Biochemist: Which surface of this phage protein does the antibody Fv cover?

Structural biologist: A helical face, with neighbouring strands and loops, where hydrophobic patches lie beside basic side chains. All structures and binding effects here are computed, not measured.

Biochemist: These are the starting sequences, numbered sequentially along each chain.

Target: MSILNELKFIADMCNIPVETGRFSGVPPDIYIVITPLIDLFEVHADNAPGYEVQEARLSLFVKGSYTAIKNAIVRTLLGADFTITDRRYIGHEDDTDYHHYAIDVAKSYEFQLEMEE

Antibody: VH: QVQLVQSGAEVKKPGASVKVSCKGSGYTFTDYDMHWVRQAPGQRLEWIGEIDPAVRPAYYNQKFKGRVTLTVDISASTAYMELSSLRSEDTAVYYCARLPSGFGPYWSEGVWGQGTLVTVSS VL: DVVMTQSPLSLPVTPGEPASISCRSSQSLVLLINYNYLNWYLQKPGQSPQLLIYGASNRDSGVPDRFSGSGSGTDFTLKISRVEAEDVGVYYCMQDLELPYTFGQGTKVEIK

Folding the sequences together gives this model.
Amino acid sequence: MSILNELKFIADMCNIPVETGRFSGVPPDIYIVITPLIDLFEVHADNAPGYEVQEARLSLFVKGSYTAIKNAIVRTLLGADFTITDRRYIGHEDDTDYHHYAIDVAKSYEFQLEMEE
Amino acid sequence: QVQLVQSGAEVKKPGASVKVSCKGSGYTFTDYDMHWVRQAPGQRLEWIGEIDPAVRPAYYNQKFKGRVTLTVDISASTAYMELSSLRSEDTAVYYCARLPSGFGPYWSEGVWGQGTLVTVSS
Amino acid sequence: DVVMTQSPLSLPVTPGEPASISCRSSQSLVLLINYNYLNWYLQKPGQSPQLLIYGASNRDSGVPDRFSGSGSGTDFTLKISRVEAEDVGVYYCMQDLELPYTFGQGTKVEIK
Repeated sequence: MSILNELKFIADMCNIPVETGRFSGVPPDIYIVITPLIDLFEVHADNAPGYEVQEARLSLFVKGSYTAIKNAIVRTLLGADFTITDRRYIGHEDDTDYHHYAIDVAKSYEFQLEMEE
Repeated sequence: QVQLVQSGAEVKKPGASVKVSCKGSGYTFTDYDMHWVRQAPGQRLEWIGEIDPAVRPAYYNQKFKGRVTLTVDISASTAYMELSSLRSEDTAVYYCARLPSGFGPYWSEGVWGQGTLVTVSS
Repeated sequence: DVVMTQSPLSLPVTPGEPASISCRSSQSLVLLINYNYLNWYLQKPGQSPQLLIYGASNRDSGVPDRFSGSGSGTDFTLKISRVEAEDVGVYYCMQDLELPYTFGQGTKVEIK
């Protein structure tokens, strides 16, 4: 999975924990959840190589002010040649005190069809 | 080349409003937040607010709440700051800016407009 | 609001000599491990502010290596190893961690 691996690399470079299941113990004050979205699959009938557009949502959770880290992430994604297809403030979770900001991204990857007999 | 070009100087009377424009070029306007900062004569720089041109939420310094409105015209790649109920202490140079951010090799430079002098006098 | 306090506020210098400007914040500017949301700007007379240092210690593109930044948390320093005539102006520290973003009072560097 190319987009998920790249997004995890981006989060690791930003030194922001990525939730991949559940955190051991207390969740950190800042973390990211990466959610795959629908992949658009382009296949050529003549078996020529095609491209796959992969989409994912990067959900940012922050206790306290979130705008500085959100802006840093957006800039980093743009620098890594992702297309930002949507971004929005989702809300504040009163029980846990997290702000939730979502960034939807897309990127094209080469897809190689296998010939089967 | 990334550039921010602002509208020209303005002279206003107390109680009036002013609207300063900031045209961005050399980049995708909707990819970056636009910030506004002012500097009164002999004073420190003061952050006014920011706007996200893609979804247009704006956040304001509470000092200016109720008097400042930030807007964008995406088709013109232009941001606007409107300050109402002007007072003499609003005399300042007003800047638009794209502030630096990013991590590691993906850091993006900040860019400032040339500034717009707004003079409020009777 | 995060209060940014600079020292000194006026710094007359002789060309060729070092200069040092201190900036203190009212709260920690560290959000991520080893990243400080502290920037340094120079405003030359009659000009817009120009970025010198971001993230406490990183020089912006095109900034001479005589400028360096250091510090972490609440205590930061900008150093100029050999002051040149073109370095005159007002230096500001700025935090961009918490809204509203705030600037220090400025340090006016001038040739004596």

Antibody residues carry VH or VL, and unprefixed ones are the target's. What is the net effect of VH T30W/D31Y?

Structural biologist: A net gain in predicted binding, so this becomes the baseline. In CDR-H1, the threonine only grazes R87, whereas tryptophan packs against it and I84. Tyrosine keeps the aspartate's L78 contact and adds I84, and both new residues make backbone hydrogen bonds with R87. The rings probably cover this hydrophobic patch better, though neither can be credited alone.

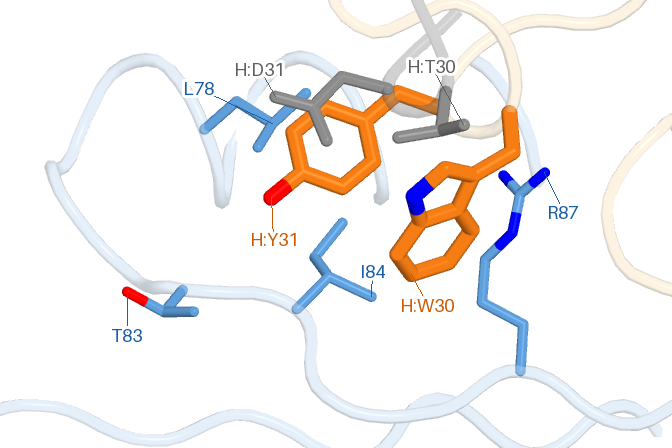
VH T30W/D31Y beside L78, I84 and R87, with old side chains gray, new ones orange and target residues blue. Only one of the repeated predictions is pictured each time, with dashes for its possible hydrogen bonds; the text goes by what most predictions agree on, which may be fewer bonds.

Biochemist: Is VH S108Y an upgrade or a downgrade?

Structural biologist: A predicted downgrade. Either side chain in this CDR-H3 position rests against R75, so the ring adds no partner, while VH F103 loses I16 and VL L31 loses I69. The bulk may shift the fit.

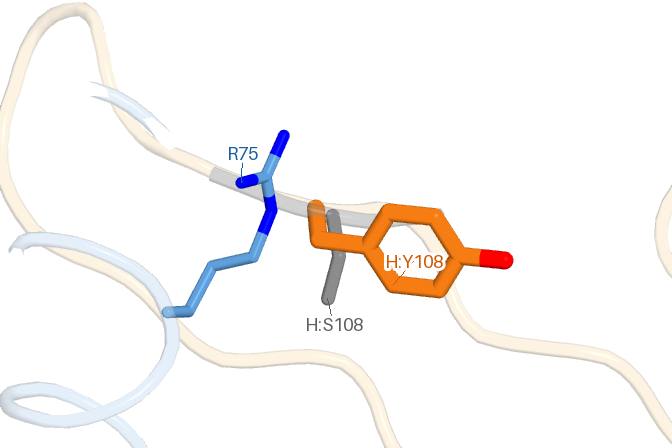
VH S108Y beside target R75.

Biochemist: Does VH D33S/G102W retain less affinity than the baseline?

Structural biologist: Yes, far less is predicted. The CDR-H1 aspartate forms a salt bridge with K70 and a hydrogen bond with N71, while the CDR-H3 glycine skims A72, R75 and T76. The variant cannot be placed reliably, so lost charge and crowding are only possible explanations.

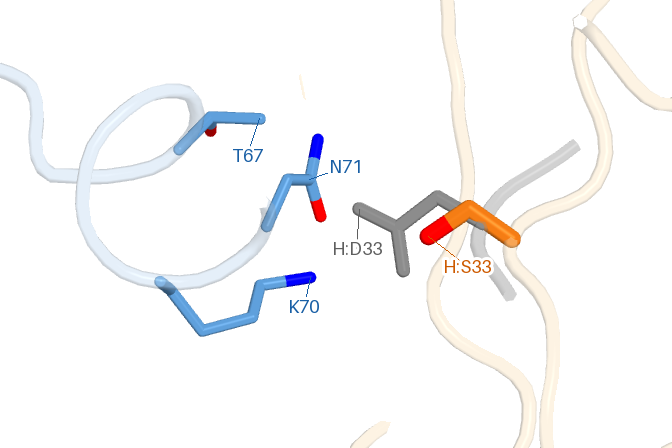
VH D33S beside target K70 and N71.

Biochemist: Is binding increased, decreased or unchanged with VL L99P?

Structural biologist: Greatly increased in the prediction, and the change is kept. The CDR-L3 leucine hardly reaches S65 and T67. Proline settles against S65, and VL Y35 picks up C14. Those modest contacts scarcely explain so large a gain; proline may also hold the loop in a suitable shape.

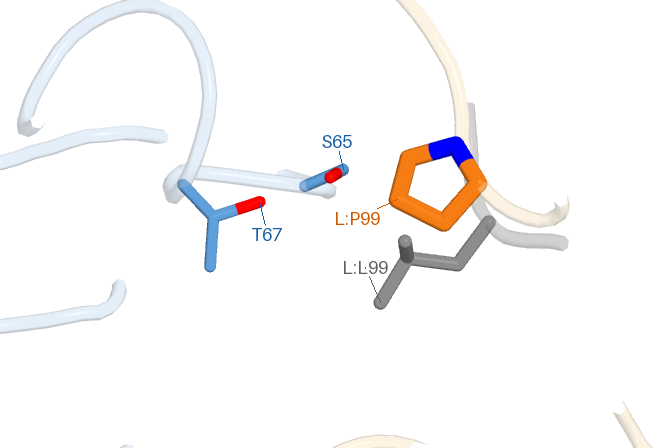
VL L99P beside target S65 and T67.

Biochemist: Would VH P57K/S101Q disrupt binding?

Structural biologist: No, modelled binding improves, and both join the baseline. In CDR-H2, lysine lies against Y89, which proline only brushes. In CDR-H3, glutamine keeps serine's N71 contact, adds a hydrogen bond there and reaches A68. VH V55 also gains R87 and target Y101. Longer reach seems to outweigh losing a salt bridge from VH D33 to R87 and a backbone hydrogen bond between VH F103 and T76.

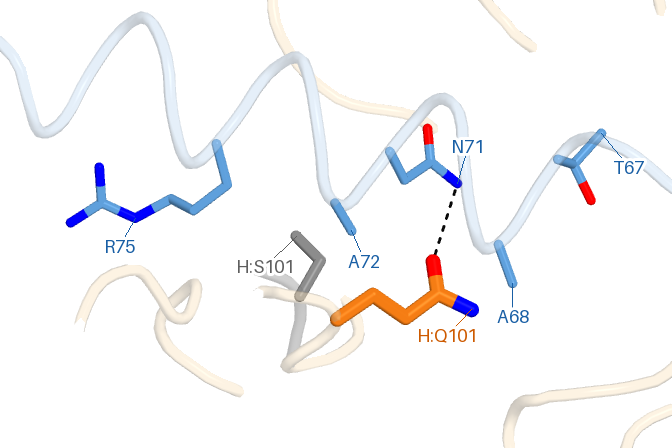
VH S101Q beside target A68 and N71.

Biochemist: Does VH Y32F/E50Q help, hurt or come out neutral?

Structural biologist: It is predicted to be neutral, so the baseline stands. Either CDR-H1 ring covers L78, and the CDR-H2 glutamine still touches T67, though without glutamate's hydrogen bond. Neither that bond nor the tyrosine hydroxyl looks essential.

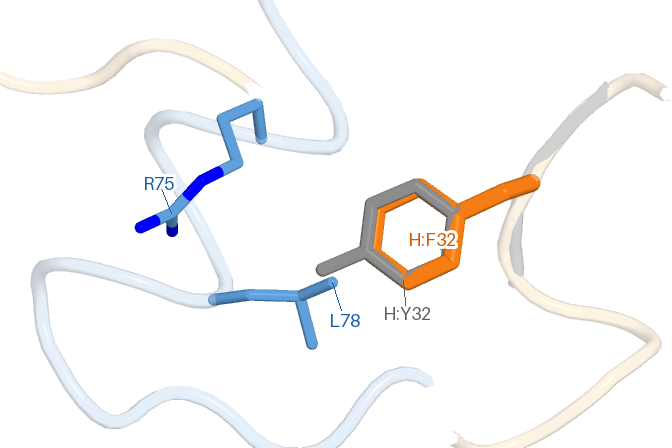
VH Y32F beside target R75 and L78.

Biochemist: What is the net effect of VH E50F/VL D96L?

Structural biologist: A net loss in computed binding. Phenylalanine meets T67 without a hydrogen bond, and the CDR-L3 position stays marginal to A68. Other contacts rearrange, with VH W30 shifting its packing from R87 to D86 and VH F103 losing I16. A hydrophobic ring may suit T67 poorly, but either change could be responsible.

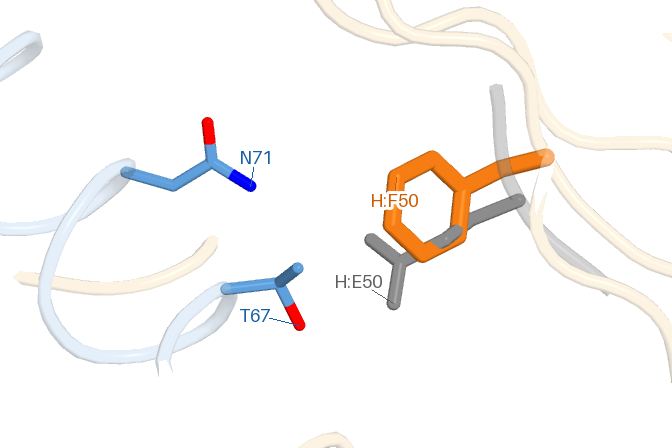
VH E50F beside target T67 and N71.

Biochemist: Is VH Y31D/K57P an upgrade or a downgrade?

Structural biologist: A large predicted downgrade. Both positions return to their starting residues. Aspartate keeps L78 and the backbone bond with R87 but gives up I84, and proline largely withdraws from Y89. Thinner packing at two places on the target's strands plausibly explains the cost.

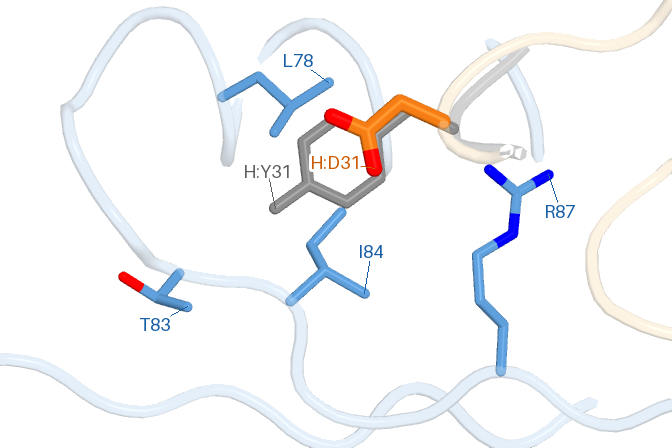
VH Y31D beside target L78, I84 and R87.

Biochemist: Does VH D33S/D52S retain less affinity?

Structural biologist: Yes, much less is expected, and no dependable binding arrangement emerges. In the baseline both aspartates pair with K70, and VH D52 in CDR-H2 also bridges to R87 and hydrogen-bonds to target Y101. Short, neutral serines presumably leave that basic patch unsatisfied.

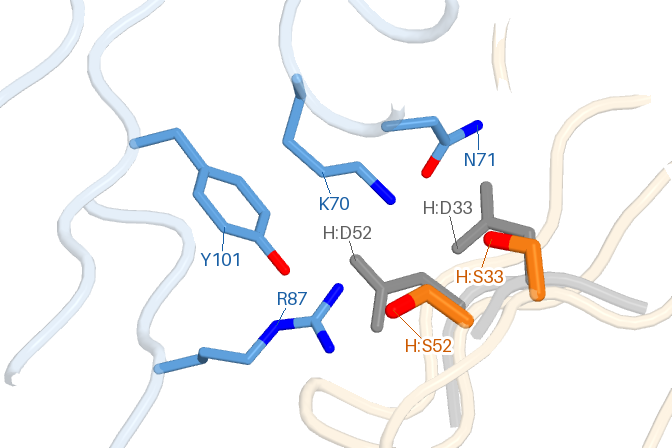
VH D33S/D52S, laid onto the baseline pose, beside target K70, N71, R87 and Y101.

Biochemist: How would you classify the effect of VH G102E?

Structural biologist: Predicted binding is essentially unchanged, so glycine stays. It merely skims A72, whereas glutamate lies against R75. However, VH W107 and VH S108 lose their hold on R75, and the like-charged VH R98 now sits near it. Gains and losses may cancel.

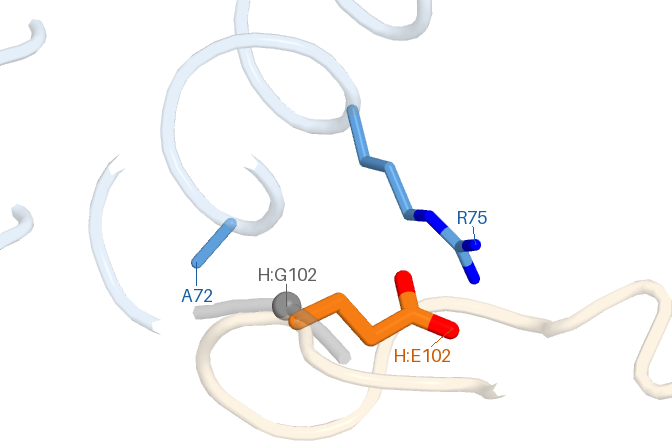
VH G102E beside target A72 and R75.

Biochemist: Would VH D33L/VL N34S disrupt binding?

Structural biologist: Yes, severely in the prediction, leaving the variant's contacts uncertain. Leucine cannot supply aspartate's charge for K70 or its hydrogen bond to N71. The CDR-L1 asparagine only grazes N15, so the VH change is the likelier cause.

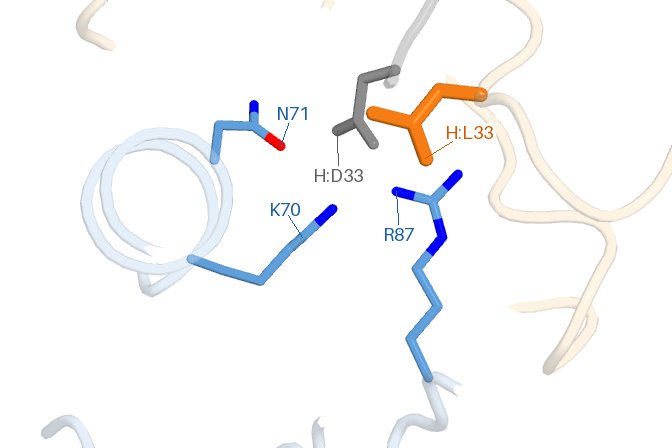
VH D33L beside target K70, N71 and R87.

Biochemist: How do you rate VH D33R/Y106G?

Structural biologist: It hurts modelled binding badly, with no trustworthy placement. Arginine would bring positive charge toward K70, while glycine removes the CDR-H3 ring covering M13, T76 and G79. Either could be costly.

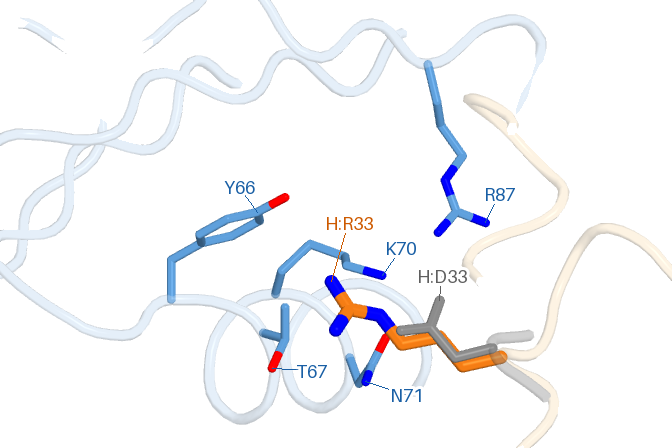
VH D33R, laid onto the baseline pose, beside target K70, N71 and R87.

Biochemist: What is the net effect of VH Y59S?

Structural biologist: A net loss in predicted binding. This CDR-H2 tyrosine hydrogen-bonds to Y66 and packs against Y66 and T67. Serine holds no stable contact, presumably being too short, and a new contact between VH K57 and Y66 does not make up for it.

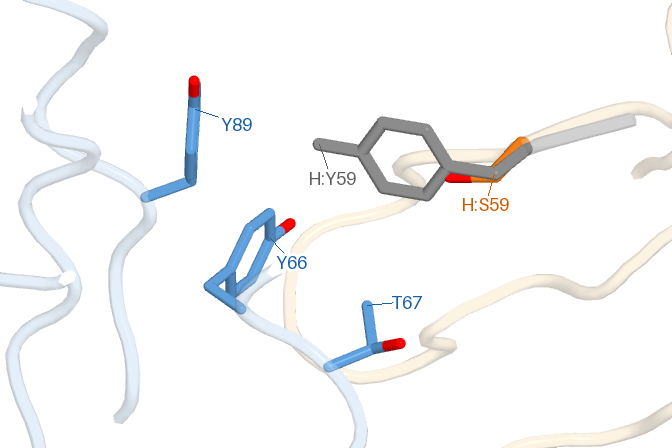
VH Y59S beside target Y66 and T67.

Biochemist: Is VL Y37P/Y101G an upgrade or a downgrade?

Structural biologist: A computed downgrade. VL Y37 in CDR-L1 lightly touches A68 and A72, and VL Y101 in CDR-L3 hydrogen-bonds to T67. Neither replacement keeps a lasting contact, and VH Q101 loses A68 and its bond to N71. The rings may therefore also support their neighbours.

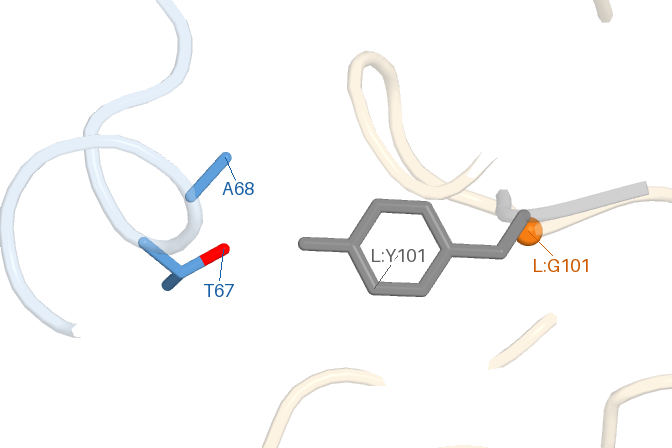
VL Y101G beside target T67 and A68.

Biochemist: Does VH E50I/VL Y37N retain less affinity?

Structural biologist: Yes, less is predicted. Isoleucine loses glutamate's hydrogen bond and most of its contact with T67, while asparagine, like tyrosine, only brushes A68. VH Y59 also slips off T67, suggesting a looser fit around that threonine.

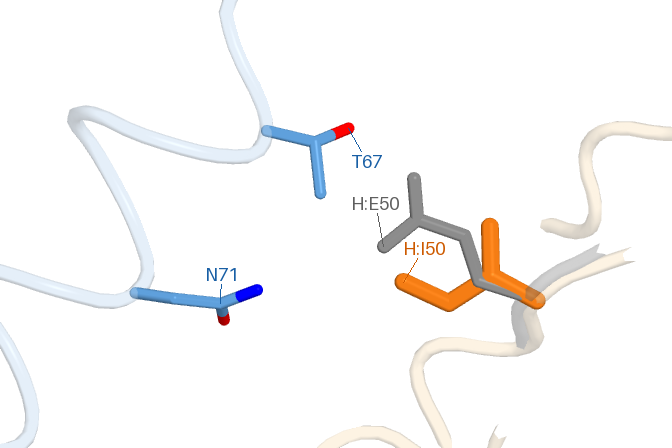
VH E50I beside target T67 and N71.

Biochemist: Is binding increased, decreased or unchanged with VH Y31D/VL Y101H?

Structural biologist: Decreased, as modelled. Aspartate gains a salt bridge with R87 but loses I84, and VH W30 stops packing against both. Histidine drops the tyrosine's hydrogen bond to T67. The added charge pair apparently cannot repay those losses.

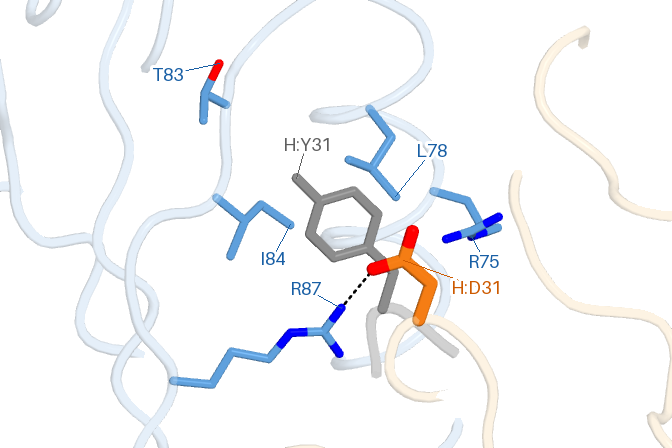
VH Y31D beside target R75, L78, I84 and R87.

Biochemist: Which variant ranks best overall?

Structural biologist: The one carrying VH T30W/D31Y/P57K/S101Q and VL L99P. Its predicted binding is far better than the start's, and its interface is modelled with confidence.

Its sequence is: VH: QVQLVQSGAEVKKPGASVKVSCKGSGYTFWYYDMHWVRQAPGQRLEWIGEIDPAVRKAYYNQKFKGRVTLTVDISASTAYMELSSLRSEDTAVYYCARLPQGFGPYWSEGVWGQGTLVTVSS VL: DVVMTQSPLSLPVTPGEPASISCRSSQSLVLLINYNYLNWYLQKPGQSPQLLIYGASNRDSGVPDRFSGSGSGTDFTLKISRVEAEDVGVYYCMQDLEPPYTFGQGTKVEIK

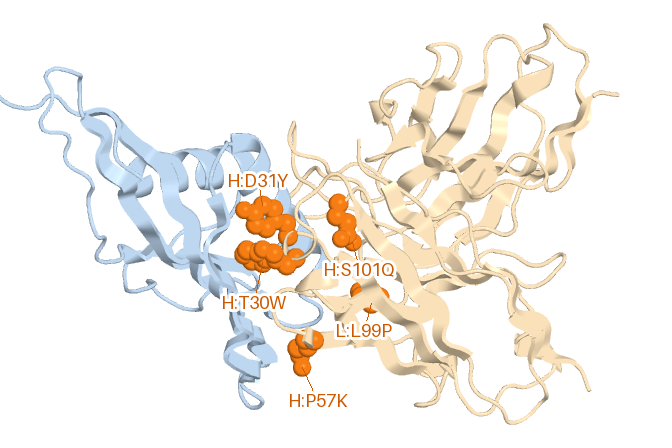
The whole final complex, with the target pale blue, the antibody pale orange and side chains that differ from the start as orange spheres.

Biochemist: What does this target want from a binder?

Structural biologist: The predictions favor aspartates at VH 33 and 52, facing the basic patch of K70 and R87. Around them they favor aromatics at VH 30 and 31 over L78, I84 and R87, and tyrosine at VH 59 against Y66. Proline suits VL 99 beside S65, and long polar side chains at VH 57 and 101, judged as a pair, suit Y89 and N71. VH F103 and VH Y106 cover the helices and VL Y101 bonds to T67, though no variant isolates their worth.

Above all, the predictions argue against replacing VH D33: every variant doing so fares far worse, although each carries a second change. They also disfavor tyrosine at VH 108, serine at VH 59 and, on paired evidence only, hydrophobic residues at VH 50 or aspartate at VH 31.